Designing a minibinder for ribosomal protein L7Ae

The target is ribosomal protein L7Ae from Lutispora thermophila.

Target sequence: MLGMAYKAGQVVTGEDTTRNAIRKNRVKLLIIAEDASDNTKKRFINSSVYYNVPYVICLTKIEMSRSLGQKIRSVAGIIDEGIAKYLMNLVENCV

Starting binder sequence: SSSDSGMTRKSAQYAFLLAVIKNGPGNPKAIKLNEDFLKELKKSKSPREVFDKYMAELKKIVQ

Backbone model:
């Protein structure tokens, strides 16, 4: 786990950047904000299904922006497989 | 605090790890801070309060 936060560039954000990363098979987990527009949700869910990228609907746009910077963010892509697996397992391990 | 927006333990874990990755990549203090955050989060009834506390600590580390 400690090594997963070791490198820069393990998260992308912004709609265009994240869409490109999905198409290039770089995204291992897609996070879509709970209050993203219906159009944004549809576009990114469709992309995730087409490219076989797991996704979660989690965080508000405000919460995401606090984590990633001060710009409003609707989506984030996790690049690192280890970090992605860790995040995906959190729902199952609430102990 | 004002946690009526429904921040959950899952949301707090996602949000804080994103913050660590974005703001403190490779910083041992930020990595350790995430470990401490997870321990406190498991014990707390207020994910939002723990998240706010640890975001403030992260800012001190990555300045």
């Amino acid at each position: 786990m400690l090594g997963m936060a070791y490198k820069a560039g393990q998260v992308v954000t912004g709609e265009d950047t994240t869409r490109n990363a999905i198409r290039k098979n770089r995204v291992k987990l897609l996070i879509i904000a709970e209050d993203a527009s219906d159009n944004t949700k549809k576009r990114f869910i469709n992309s995730s299904v087409y490219y076989n990228v797991p996704y979660v609907i989690c965080l508000t746009k405000i919460e995401m922006s606090r984590s990633l910077g001060q710009k409003i963010r609707s989506v984030a892509g996790i690049i690192d497989e280890g970090i992605a697996k860790y995040l995906m397992n959190l729902v199952e391990n609430c102990v | 605090s004002s946690s009526d927006s429904g921040m959950t333990r899952k949301s707090a874990q996602y949000a804080f790890l994103l913050a660590v990755i974005k703001n403190g990549p490779g910083n041992p203090k930020a990595i350790k801070l995430n470990e401490d955050f997870l321990k406190e989060l498991k014990k707390s009834k207020s994910p939002r309060e723990v998240f706010d506390k640890y975001m403030a600590e992260l800012k001190k580390i990555v300045q």

All the structures and binding outcomes here are computed predictions, not measurements.

1. Should I expect the binder swap S11→E to boost binding? No, expect a steep decline. S11, in the binder's first helix, rests against target L59, and with glutamate there the mutant has no reliable predicted placement. A longer, charged side chain probably fits poorly beside that nonpolar leucine.

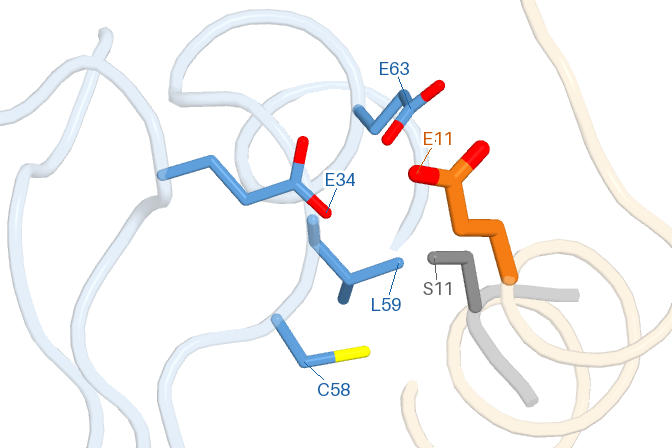
S11→E is shown with the old side chain in gray, the new one in orange, and target E34, C58, L59 and E63 in blue. These views use one predicted model apiece and draw its polar contacts as dashes; a bond that most other predictions lack is treated as absent in the text.

2. How would you describe the impact of Q13→W on binding? Negative, most likely. Q13 in the binder's first helix touches target L90, while tryptophan reaches both L90 and V91. The added nonpolar contact looks helpful, so the contacts do not explain the decline.

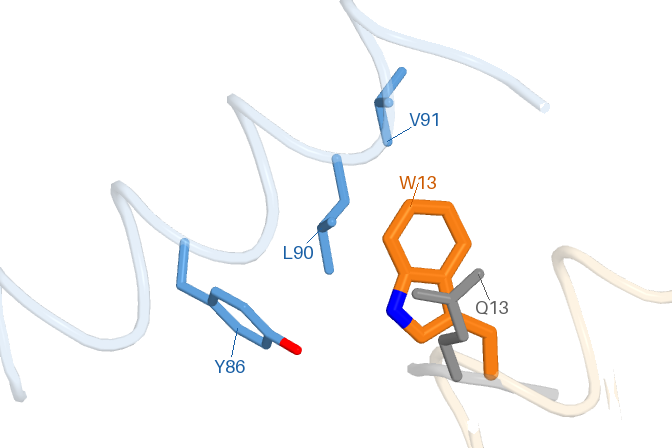
Q13→W is shown beside target Y86, L90 and V91.

3. How does L18→N change affinity for the target? It probably lowers it sharply. L18, also in the first helix, meets target I31, whereas the asparagine mutant finds no convincing bound position. A polar amide is presumably a poor substitute in this hydrophobic contact.

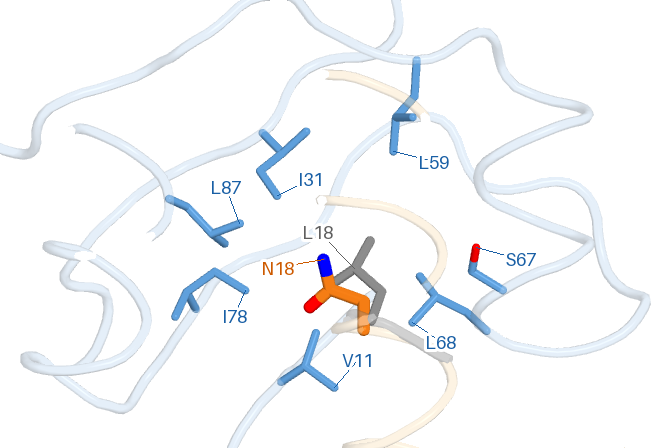
L18→N is overlaid on the earlier design's pose, among target residues including I31, L68 and I78.

4. True or false: compared with the working design, R48→W changes binding very little. False; predicted binding deteriorates. R48 in the binder's third helix lies near the like charge of target R66. Tryptophan removes that pairing and lies against target E63 and R66. Elsewhere, binder L17 gains target L90, but binder K10 and I21 lose target C58 and V11, respectively. Those losses may outweigh any relief from repulsion.

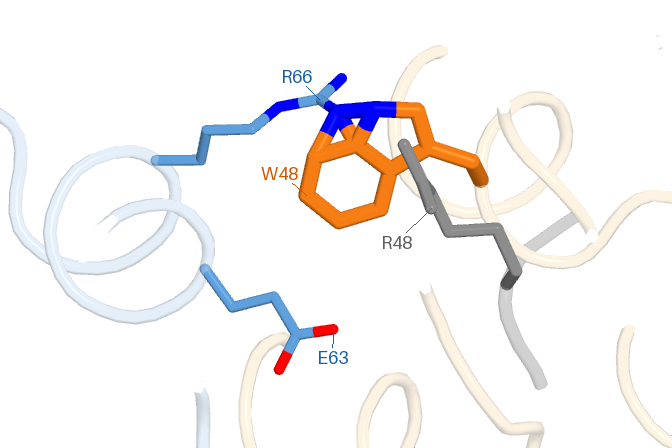
R48→W is shown with target E63 and R66.

5. Briefly, what does I21→L do to binding? It is predicted to improve it. This first-helix position keeps its contact with target I83 and trades target V11 for A5, while binder K10 loses target C58. Leucine is as hydrophobic as isoleucine but branches farther from the backbone, which may suit the site better. The working design now carries I21→L.

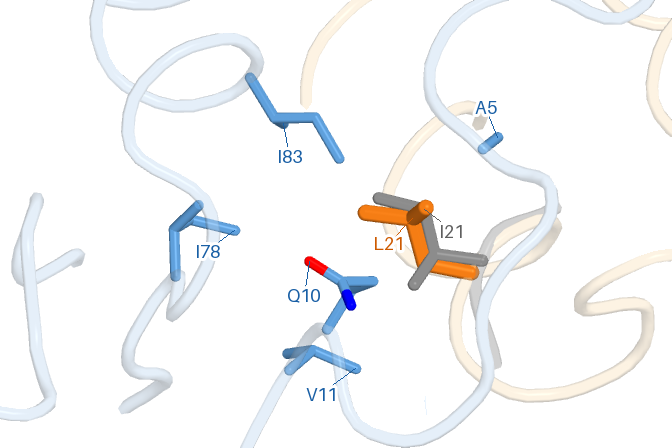
I21→L is shown among target A5, Q10, V11, I78 and I83.

6. Would L21→F be a step backward for this binder? Yes, predicted binding worsens greatly. Leucine sits against target A5 and I83, but with phenylalanine no dependable complex emerges. Both side chains are hydrophobic, so the ring's size or shape is the likely trouble.

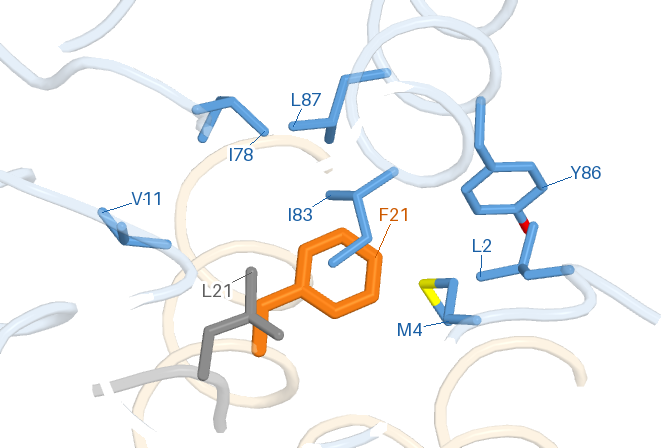
L21→F is shown with target residues including M4, V11, I83 and Y86.

7. Should I expect L41→M to boost binding? No, expect a decline. Neither side chain makes lasting contact with the target from this spot in the binder's second helix. Binder K22 does lose the contact it has with target V11 in the working design, which suggests an indirect effect, though the cause is unclear.

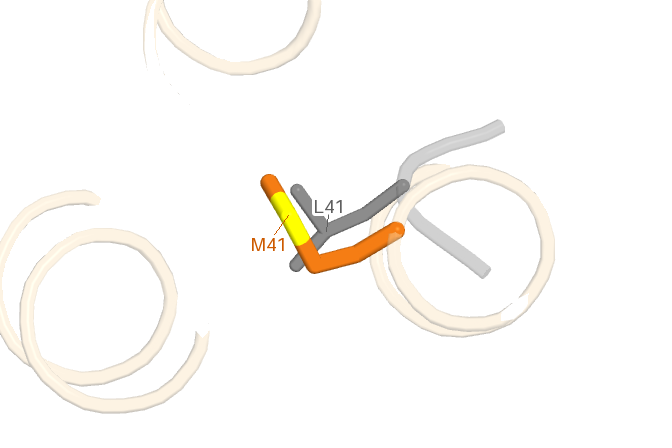
L41→M is shown with no target residue close enough to be drawn.

8. How would you describe the impact of K22→L on binding? Strongly negative, most likely. K22 in the binder's first helix lies against target V11 and L68, and the leucine mutant cannot be placed with confidence. Although those partners are nonpolar, they may be better served by lysine's long, flexible chain, whose charged tip can stay in water.

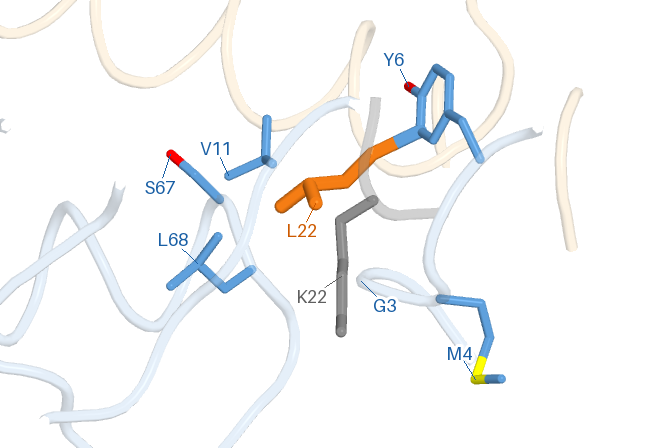
K22→L is shown with target residues including V11, S67 and L68.

9. How does Y14→F change affinity for the target? It probably lowers it a great deal. From the first helix, Y14 nestles among target I31, V56, C58, L59, L87, L90 and V91, and hydrogen-bonds to the backbone of L87. Phenylalanine keeps most of these contacts but loses L90 and the bond. Binder K10 and P25 gain target C94 and K7, respectively, and binder K22 loses target V11. The swap removes only a hydroxyl, so its bond probably anchors the ring.

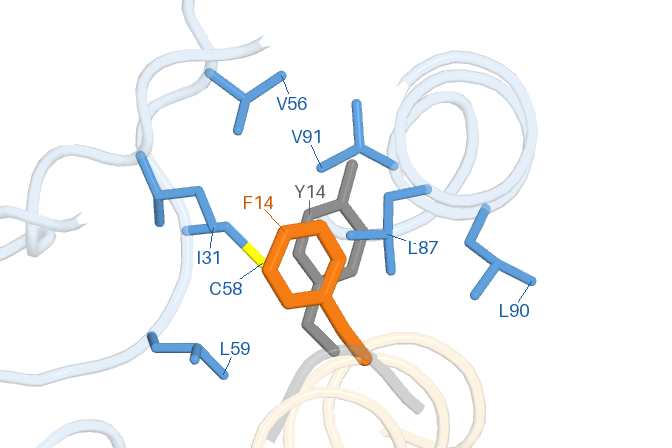
Y14→F is shown among target I31, V56, C58, L59, L87, L90 and V91.

10. True or false: compared with the working design, Q13→K changes binding very little. False; modelled binding deteriorates badly. Lysine touches target L90 just as glutamine does, and binder K10 gains target C94. The contacts do not account for the drop, but glutamine fares better here than either a charged chain or a bulky ring.

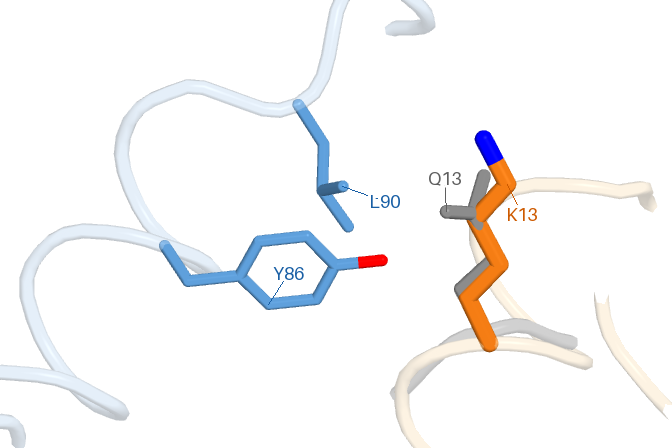
Q13→K is shown beside target Y86 and L90.

11. Briefly, what does A19→L do to binding? It is predicted to impair it severely. Either side chain touches target S67 from the first helix, but with leucine, binder K22 loses target V11 and binder F51 loses target R66. The extra bulk may wedge the surfaces apart where alanine lets them sit close.

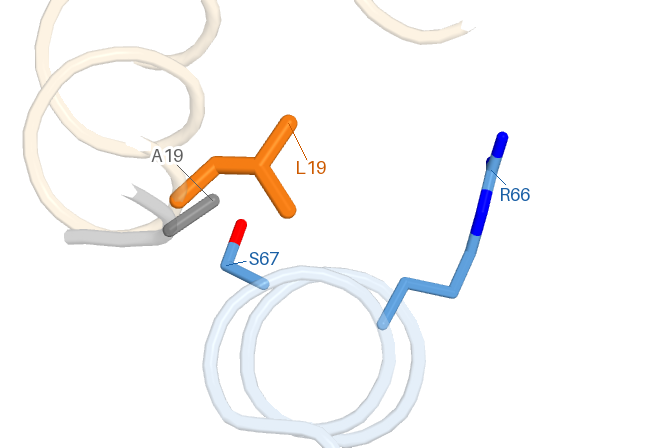
A19→L is shown beside target R66 and S67.

12. Would K22→G be a step backward for this binder? Yes, computed binding worsens. Lysine's contacts with target V11 and L68 dwindle to a graze of V11, and binder F51 loses target R66. Losing the side chain's reach is the likely cost. The decline is smaller than with leucine, suggesting that an ill-fitting side chain is worse here than none.

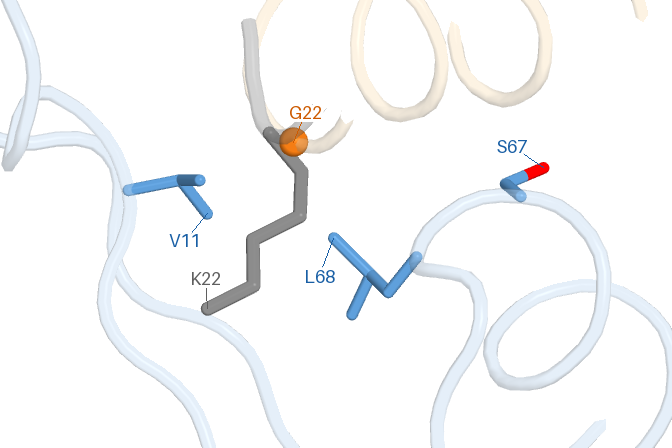
K22→G is shown with target V11, S67 and L68.

13. Should I expect D52→W to boost binding? No, expect it to weaken. D52 in the binder's third helix forms a salt bridge with target R66, whereas tryptophan only leans on that arginine. Binder F51 also loses its contact with R66, while binder P25 gains target K7. A neutral ring apparently cannot replace the pairing of opposite charges.

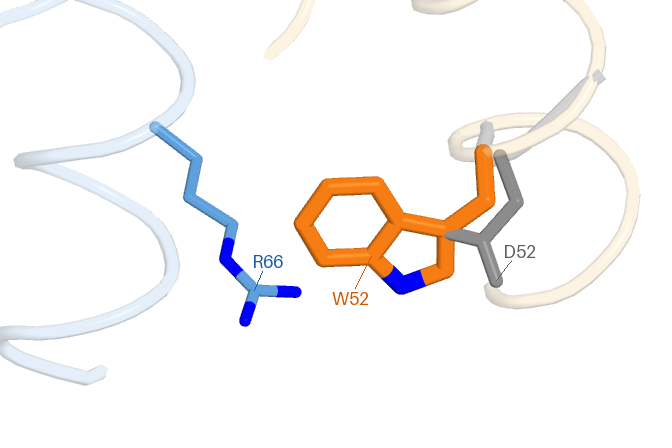
D52→W is shown next to target R66.

14. How would you describe the impact of M55→Y on binding? Negative, most likely. M55 in the binder's third helix only brushes target R66 and S67. Tyrosine settles against R66 and hydrogen-bonds to its backbone. These apparent gains leave the decline unexplained.

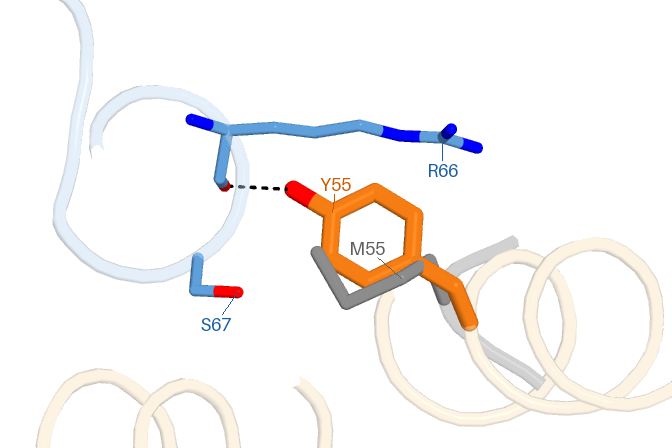
M55→Y is shown with target R66 and S67.

15. How does N34→H change affinity for the target? It probably raises it. N34 in the binder's second helix has no consistent target contact, but histidine hydrogen-bonds to target Y6, and binder P25 gains target K7. The polar ring plausibly reaches a partner that the shorter amide cannot. N34→H joins I21→L in the working design.

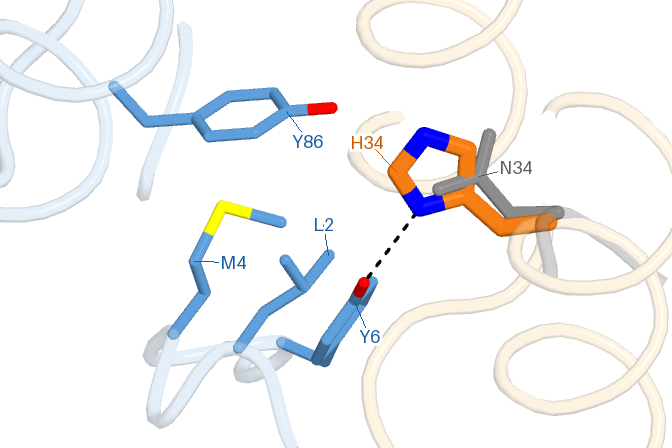
N34→H is shown among target L2, M4, Y6 and Y86.

16. True or false: compared with the working design, L21→Q changes binding very little. False; predicted binding falls steeply. Binder L21 now touches target Y6 and I83, and glutamine leaves the mutant without a trustworthy bound arrangement. Taken with the isoleucine and phenylalanine results, this suggests that the site needs both nonpolar character and a particular shape.

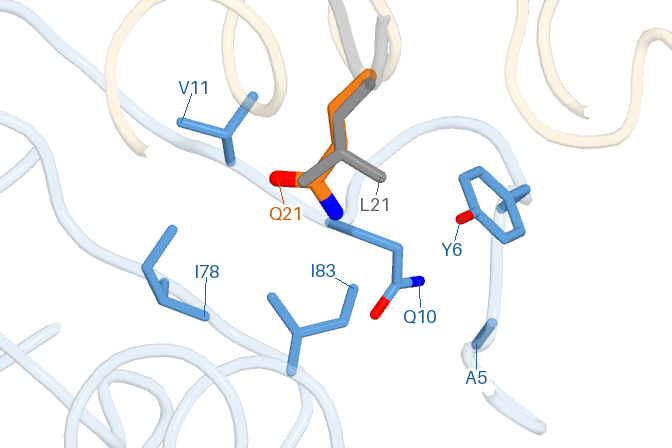
L21→Q is overlaid on the earlier design's pose, among target residues including Y6, V11 and I83.

17. Briefly, what does P25→M do to binding? It is expected to impair it greatly. P25, in the loop after the binder's first helix, touches target K7 and A8, while methionine meets target Y6 instead. Binder L21 gains target Q10, and binder R48 comes near the like charge of target R66. Proline's rigidity may hold the loop in a shape that matches the target.

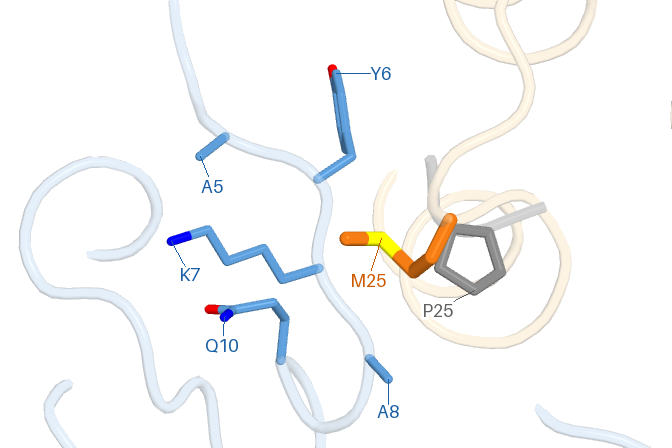
P25→M is shown with target A5, Y6, K7, A8 and Q10.

18. Would A19→K be a step backward for this binder? Yes, predicted binding becomes much worse. Lysine keeps alanine's contact with target S67, and binder R9 gains target C94. However, binder M7 loses target E63, and target R66 loses both its contact with binder F51 and its salt bridge with binder D52. As with leucine, crowding is the likely cause, perhaps compounded by a positive charge near R66.

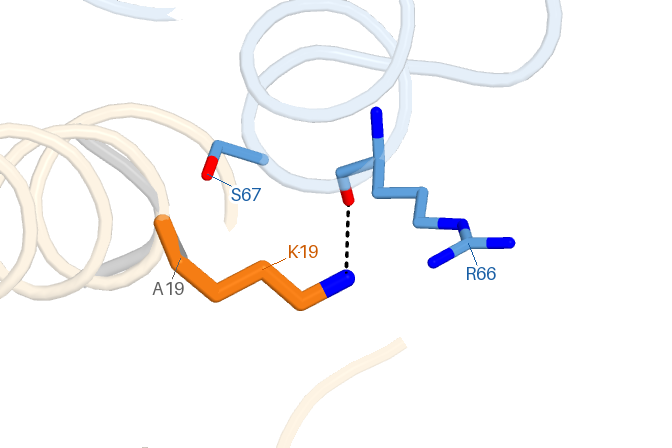
A19→K is shown beside target R66 and S67.

The best design overall carries I21→L and N34→H. It has a confidently modelled interface and is predicted to bind far better than the starting binder.

Final binder sequence: SSSDSGMTRKSAQYAFLLAVLKNGPGNPKAIKLHEDFLKELKKSKSPREVFDKYMAELKKIVQ

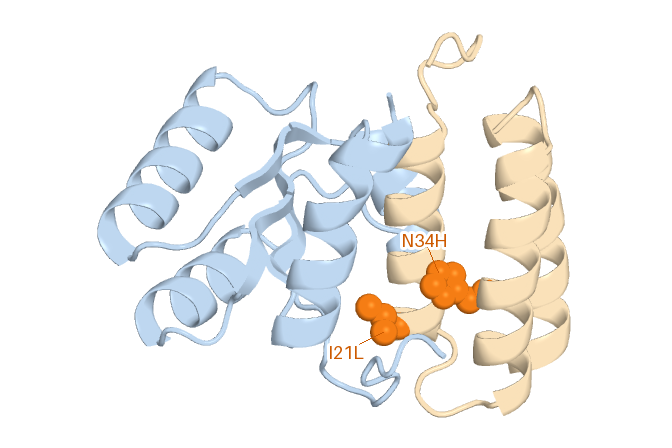
The whole final complex is shown with the target in pale blue, the binder in pale orange, and the side chains from I21→L and N34→H as orange spheres.

For this target, the predictions favor a binder whose first helix presents a closely fitted hydrophobic face. They favor tyrosine at 14, with its ring among target I31, V56, C58, L59 and L90 and its hydroxyl bonded to the backbone of target L87. Leucine suits position 18, against target I31, and position 21, against target Y6 and I83. The same helix does best with glutamine at 13, small side chains at 11 and 19, and lysine at 22 reaching target V11 and L68.

Around that face, the predictions favor proline at 25 against target K7 and A8, histidine at 34 to hydrogen-bond with target Y6, and aspartate at 52 to pair with target R66. They disfavor glutamate at binder position 11, polar amides at 18 or 21, phenylalanine at 14 or 21, and bulk at 19. Large aromatic side chains at 13, 48, 52 or 55 also lower predicted binding, even where they add contacts.